Designing a minibinder for a demethylmenaquinone methyltransferase

The target is a demethylmenaquinone methyltransferase from Actinomycetota, an enzyme of menaquinone (vitamin K2) biosynthesis. The binder has 83 residues.

Target sequence: MNRPNRAIQSILPSPGEKAQYVQKMFDTISPRYDLVNRLMTMRMDLKWRTFAIAQLGLRPNSLMLDVACGTGDFVRMLGSKNYRVVGIDFSFGMLAASNQHDLIQGDASKLPFKNGSFDGLTCGFALRNFVDLEATLVEMARVLRRGGKVALVEVARPKRPIIKELHGIYFDRIVPAIGAALSSREAYKYLPASTSYLPEENELKALIKRTGFEAVEFKYFMMGAAQVITATKA

Starting binder: MEWILKLSSNVFLKFRQDDDGRVRLVSLEILRNPDRRDRLPPRDLIDFIRDALGVDVSVRRRSDGSYDVDVDSDGERYRFRVD

Computed backbone of the complex, before any changes:
């Protein structure tokens, strides 16, 4: 993305209405952040995202939302499968760094979309970081049409002790620390103390069902270190 | 609530949704980056955005590579030229 030497231009709304100008742009967007993230994750997440997309089973040109899209990995991958994709992320810096268009900066617990707007939805590596997971799942269900498909990719608790230790260090310490060193601190202020791991499968399944989903299935990868969860909007 | 639509690589539109559900345009911000070509979305994706967000945004290309962005918001029409 962004190099120095950017110019910011703001345009007033019509003369009949006074609106607040916002001329300030964050200059925290960095191609360096995306590169570092890929190097540190060793791109293993792309394999899990590929599996998640395959589980959707939707027709070409279906309308997709990627929640917490970051710089747009799912958006790009879904587009390459001939889906029509919109991404949303809370971080403006992530959106500005992306090569993708049709991205939204916004809050996943209050999605700006009408009910039933999407055929499918993806969310990668963000569920454990939402302040209010239940409200977010309710919003995901709300914006999906009946029969719409969701595919969620997230870390899970690994079974082996050594893998569990390395997994925890990698995702809880190394990835955020490197991101913070290479980008604005605002990109990493969202790691709340209340969300280390998602609830256990039975509890999480019950939560997903009561927020408006059915046919909830779990698939685990890397000896339980990662999971893909699929469901259908009831 | 407020949210921002990245319409293209360089064009960002901020909207505000009032408590009654009305959506209005608050501002437009254009990043000028000489090292980055601006990419526009396909027309059918713009139509989808219009429906899903409840905003009326359209884009018209010109022969010189510039384009106009038209936004209808809360009964008012705004037009921006992007070079």
């Amino acid at each position: 993305m962004n190099r120095p030497n950017r110019a910011i231009q703001s345009i007033l709304p019509s003369p009949g209405e006074k609106a607040q100008y916002v001329q300030k742009m964050f200059d925290t967007i960095s191609p360096r952040y995306d590169l570092v993230n890929r190097l540190m994750t060793m791109r293993m997440d792309l394999k899990w995202r590929t599996f998640a997309i395959a589980q959707l089973g939707l027709r070409p040109n279906s309308l997709m939302l990627d929640v917490a899209c970051g710089t747009g990995d799912f958006v790009r991958m879904l587009g390459s499968k001939n889906y029509r994709v919109v991404g949303i992320d809370f971080s403006f810096g992530m959106l500005a760094a992306s090569n993708q268009h049709d991205l939204i900066q916004g809050d996943a617990s209050k999605l700006p979309f009408k009910n039933g707007s999407f055929d499918g939805l993806t969310c990668g590596f963000a569920l454990r970081n939402f302040v209010d997971l239940e409200a977010t799942l309710v919003e995901m269900a709300r914006v999906l049409r009946r029969g719409g498909k969701v595919a969620l990719v997230e870390v899970a608790r690994p079974k082996r002790p050594i893998i569990k230790e390395l997994h925890g260090i990698y995702f809880d310490r190394i990835v955020p620390a490197i991101g913070a060193a290479l980008s604005s601190r605002e990109a990493y202020k969202y790691l709340p103390a209340s969300t280390s791991y998602l609830p256990e499968e039975n509890e999480l399944k019950a939560l997903i069902k009561r927020t408006g989903f059915e046919a909830v299935e779990f698939k685990y990868f890397m000896m339980g270190a990662a999971q893909v969860i699929t469901a259908t909007k009831a | 609530m407020e949210w921002i639509l990245k319409l293209s690589s360089n064009v960002f539109l901020k909207f505000r949704q009032d408590d009654d559900g009305r959506v209005r345009l608050v501002s437009l911000e254009i990043l000028r980056n000489p090292d980055r070509r601006d990419r526009l979305p396909p027309r059918d994706l713009i139509d989808f955005i219009r429906d899903a967000l409840g905003v009326d945004v359209s884009v018209r290309r010109r022969s010189d590579g510039s384009y106009d962005v038209d936004v209808d918001s809360d009964g008012e029409r705004y037009r921006f030229r992007v070079d």

The site spans a target helix carrying F92, L95 and A96, the strand from L103 to Q105, and loops around D102 and P112. The starting binder pairs its first strand with that target strand and lays its helix against target V86, I104, F113 and F118.

All structures and outcomes here come from computer predictions, with nothing measured. Each mutant is compared with its parent, the best design up to that point.

Would D44Q be expected to raise or lower binding to the target?

Result: Lower it, most likely by a lot. In the parent, binder loop residue D44 forms a salt bridge with target R84. Glutamine is polar but uncharged, and the mutant has no reliable pose, which suggests that the charge pair helps anchor the starting design.

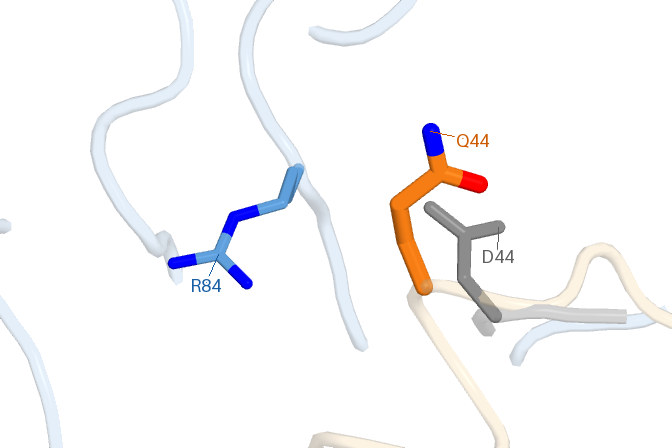
D44Q beside target R84, with the old side chain in gray, the new one in orange and the target in blue. In every panel, a dashed line is a polar contact in that particular model; the text counts only contacts that most of the models share.

Does L53F hurt predicted binding?

Result: Yes, it suffers badly. L53, on the binder's helix, packs against target I104, P112 and F113. Phenylalanine is also hydrophobic, but no convincing complex emerges, perhaps because its rigid ring does not fit the space leucine fills.

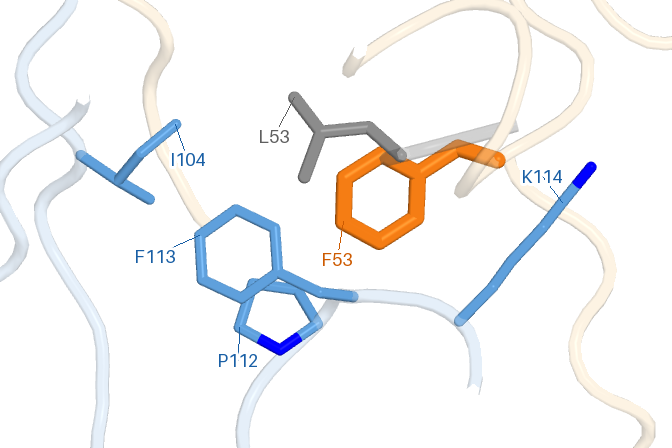
L53F overlaid on the parent's pose, with target I104, P112, F113 and K114.

What happens to affinity when L40A is introduced?

Result: Predicted affinity falls sharply, and the binder's placement becomes uncertain. L40 sits in a binder loop and only grazes target H101, so the contacts do not explain the loss. The leucine may support the loop's own shape.

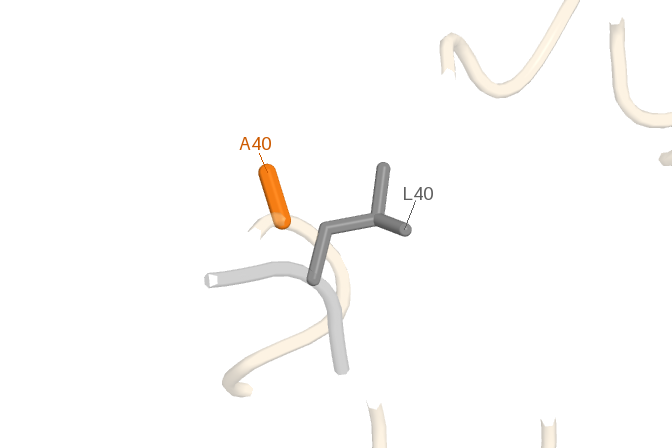
L40A overlaid on the parent's pose, with no target residue close enough to show.

How should L5K+I49K+F80V rank against the parent?

Result: Far below it in predicted binding, with no dependable pose. In the parent, L5 on the first strand rests on target I104, helix residue I49 meets target V86 and D102, and F80 on the sixth strand hardly reaches the target. Burying two lysines could be costly, and shrinking F80 could weaken the fold, but these effects cannot be separated.

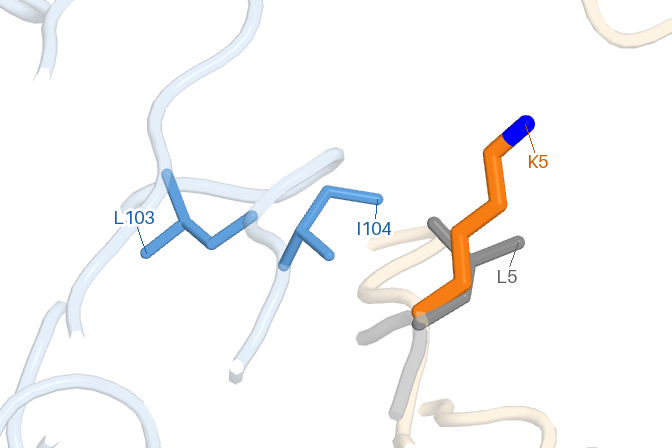
L5K overlaid on the parent's pose, with target L103 and I104.

Does R37Q+I49M leave binding intact?

Result: Yes, and it is predicted to improve it. Binder loop position 37 has no lasting target contact before or after. M49 keeps isoleucine's packing on target D102 but leaves V86, while the pose shifts and binder L31 comes to rest on target F92. Flexible methionine may permit that adjustment, though neither mutation is tested alone. This mutant becomes the parent.

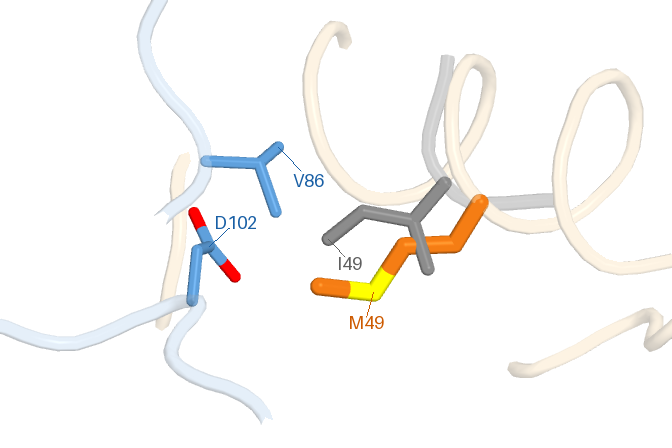
I49M with target V86 and D102.

Is I4Y+F48W expected to raise or lower binding?

Result: Lower it, most likely severely. I4, on the binder's first strand, packs on target F92 and shares a backbone hydrogen bond with Q105. Helix residue F48 lies against target L63, V86 and F118. With both enlarged, the model cannot place the binder confidently, and crowding at either spot could be responsible.

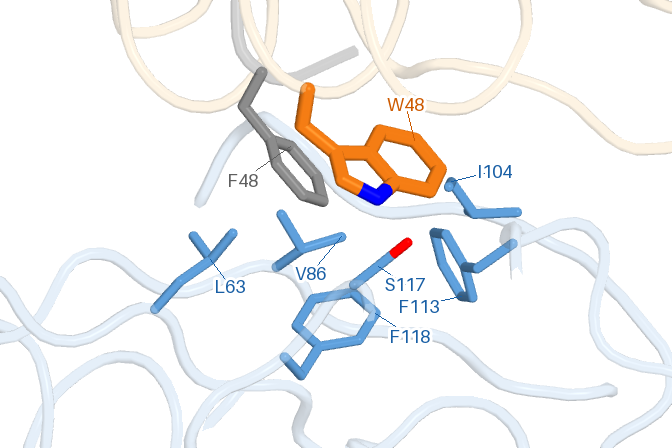
F48W overlaid on the parent's pose, with target L63, V86, I104, F113 and F118.

Would L45N+F48I+A52T hurt binding?

Result: No, it is predicted to help greatly. In the binder's loop, N45 hydrogen-bonds to target D102, a more natural partner for an amide than for the leucine that packed there. On the helix, I48 keeps target L63 and trades V86 and F118 for R84. T52 retains alanine's backbone hydrogen bond with target K114 and adds packing on S117 and F118.

The pose shifts, costing the hydrogen bonds from binder K6 to target Q100 and from binder D51 to target K114. This comparison cannot apportion credit, and all three mutations pass into the new parent.

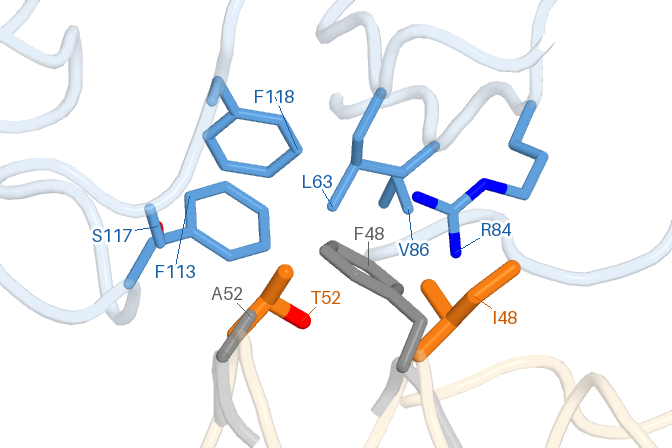
A52T and F48I with target L63, R84, V86, F113, S117 and F118, the old binder overlaid on the new pose.

What does D83Q do to affinity?

Result: Predicted affinity holds about steady. Neither side chain at the binder's C-terminus makes a persistent target contact, which probably explains why the charge matters little. The parent keeps D83.

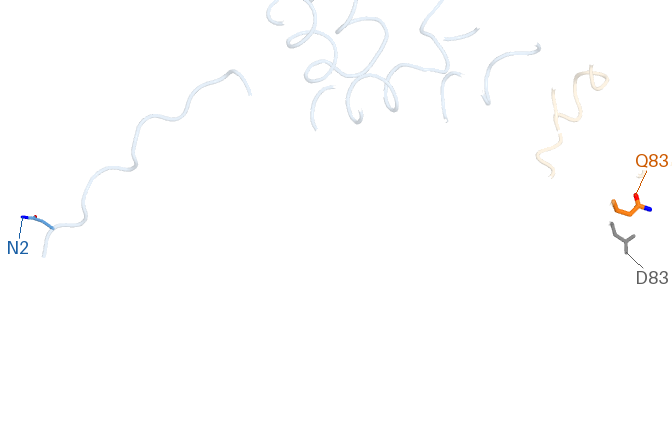
D83Q with target N2.

Where should K14L+L53Y rank against the parent?

Result: Far below it, by prediction, and without a trustworthy pose. K14, on the binder's second strand, has no stable target contact, whereas L53 sits against target I104, P112 and F113. The outcome echoes L53F and suggests that aromatic rings fit poorly here, although K14L may contribute.

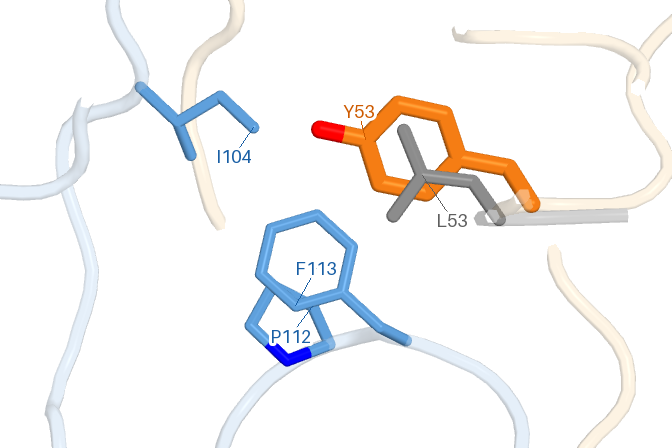
L53Y with target I104, P112 and F113.

Does binding stay intact with W3D?

Result: No, predicted binding is heavily impaired. W3, on the binder's first strand, covers target I104 and P112. Aspartate removes that broad ring and brings a charge to a nonpolar patch, either of which could explain why no well-defined complex remains.

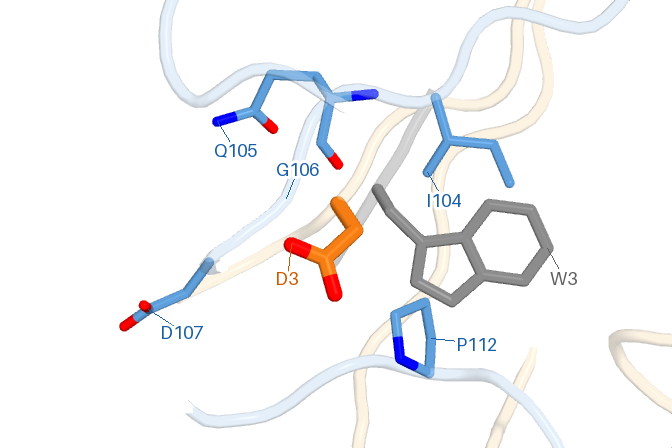
W3D with target I104, Q105, G106, D107 and P112.

Should K6H be expected to raise or lower binding?

Result: Lower it, most likely. K6 reaches from the binder's first strand to hydrogen-bond with the backbone of target L95 and S98. In a shifted pose, histidine keeps the backbone pairing with target D102 and L103 and the packing on L103, and adds packing on F92 and L95. It loses both of lysine's bonds to L95 and S98, however. A long side chain ending in an amine seems better suited to the backbone oxygens near the end of this target helix.

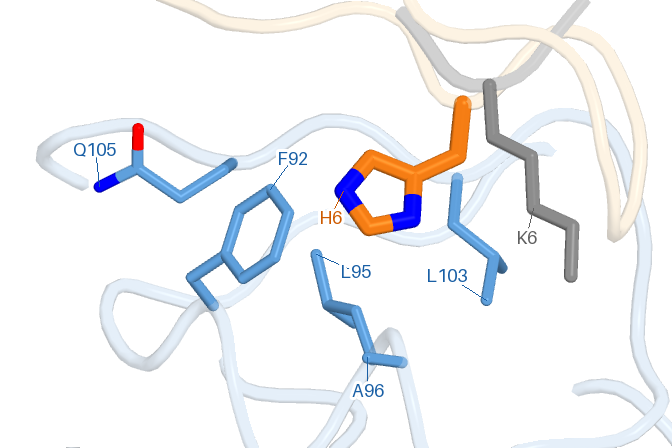
K6H with target F92, L95, A96, L103 and Q105, the old binder overlaid on the new pose.

Does I48F hurt binding?

Result: No, the prediction is that it helps. The restored phenylalanine on the binder's helix packs on target V86, D102 and I104, where isoleucine touched L63 and R84. As the pose moves, binder F12 gains packing on target L95, binder Q17 hydrogen-bonds to the backbone of target P112, and binder D51 forms a salt bridge with target R84. Binder N45 and M49 both lose target D102.

The ring appears to fill this surface better, and the reversal implies that the earlier gain came from L45N, A52T or both. This mutant is now the parent.

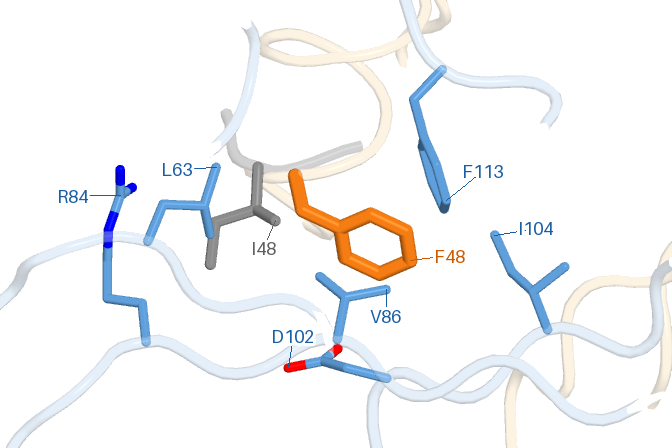
I48F with target L63, R84, V86, D102, I104 and F113.

What happens to affinity with I4F+R39L+L40V?

Result: Predicted affinity drops steeply, leaving no credible pose. In the parent, I4 packs on target F92 and pairs with Q105, loop residue R39 hydrogen-bonds to the backbone of target N99, and L40 brushes target H101. Leucine's side chain cannot make arginine's bond, and a ring at 4 or a smaller residue at 40 recalls earlier losses. Any of the three could be to blame.

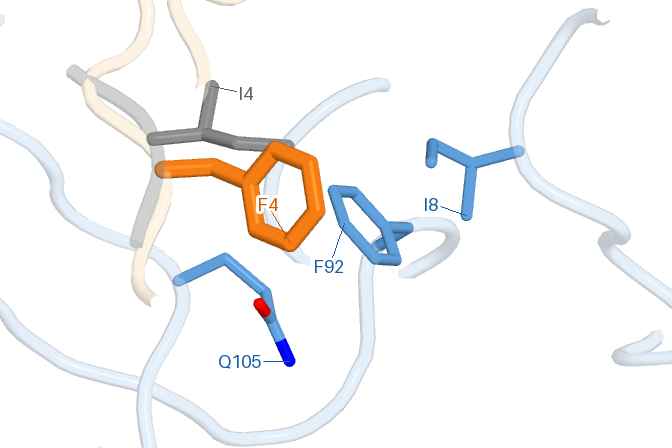
I4F with target I8, F92 and Q105.

How should E2Q+K14D+R39W be ranked against the parent?

Result: Far below it in computed binding. Binder strand positions 2 and 14 make no consistent target contact in either form, while W39 loses arginine's bond to target N99 and finds no replacement. In the shifted pose, binder K6 gains hydrogen bonds to target Q100 and D102, but binder F12 leaves target L95 and binder P42 leaves target H101. Losing R39 is a plausible cause, though the two other charge changes could also matter.

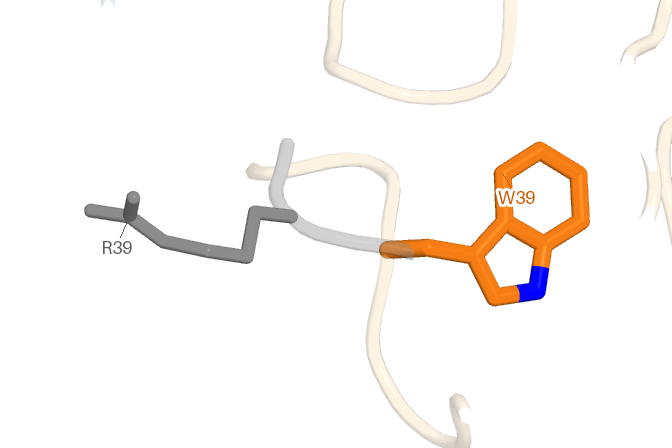
R39W, the old binder overlaid on the new pose, with no target residue close enough to show.

Does L53Q+G54W leave binding intact?

Result: No, it is predicted to impair it severely, and the pose is unresolved. In the parent, L53 packs on target P112 and F113, and the following loop residue, G54, only skims target K114. Glutamine puts a polar group on a hydrophobic patch, and tryptophan may strain or crowd the end of the binder's helix. Their shares of the loss are unknown.

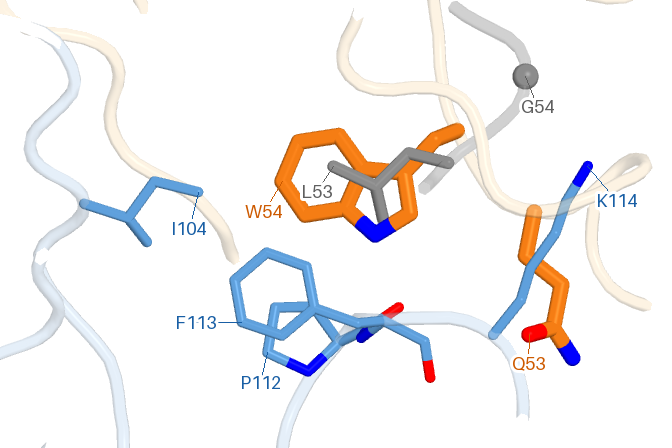
L53Q and G54W overlaid on the parent's pose, with target I104, P112, F113 and K114.

The best design overall carries R37Q+L45N+I49M+A52T, with F48 back as it began. It has a confidently modelled interface and is predicted to bind far better than the start.

Final binder: MEWILKLSSNVFLKFRQDDDGRVRLVSLEILRNPDRQDRLPPRDNIDFMRDTLGVDVSVRRRSDGSYDVDVDSDGERYRFRVD

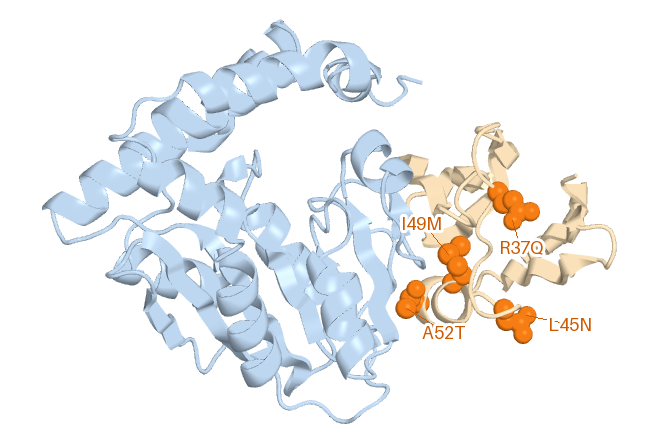
The final complex, with the target in pale blue, the binder in pale orange and the side chains that differ from the start as orange spheres.

What does this target want from a binder? The predictions favor a first strand that pairs with target L103 and Q105, with a large nonpolar ring at binder position 3 over target I104 and P112, and lysine at 6 reaching the backbone of target L95 and S98. Binder I4, F12 and L31 supply hydrophobic cover for target F92. On the binder's helix, they favor phenylalanine over isoleucine at 48 and leucine at 53, with T52 against target F113, S117 and F118. T52, N45, M49 and Q37 have support only in combination.

Target R84 appears to want an acidic partner, binder D44 at the start and D51 in the final design. The predictions also favor keeping binder L40, despite its slight contact, and, less certainly, R39. They argue against aspartate at 3, histidine at 6 and phenylalanine at 53. On evidence from combined mutations alone, they also discourage aromatics at 4, tryptophan at 48, lysines at 5 and 49, and tyrosine or glutamine at 53.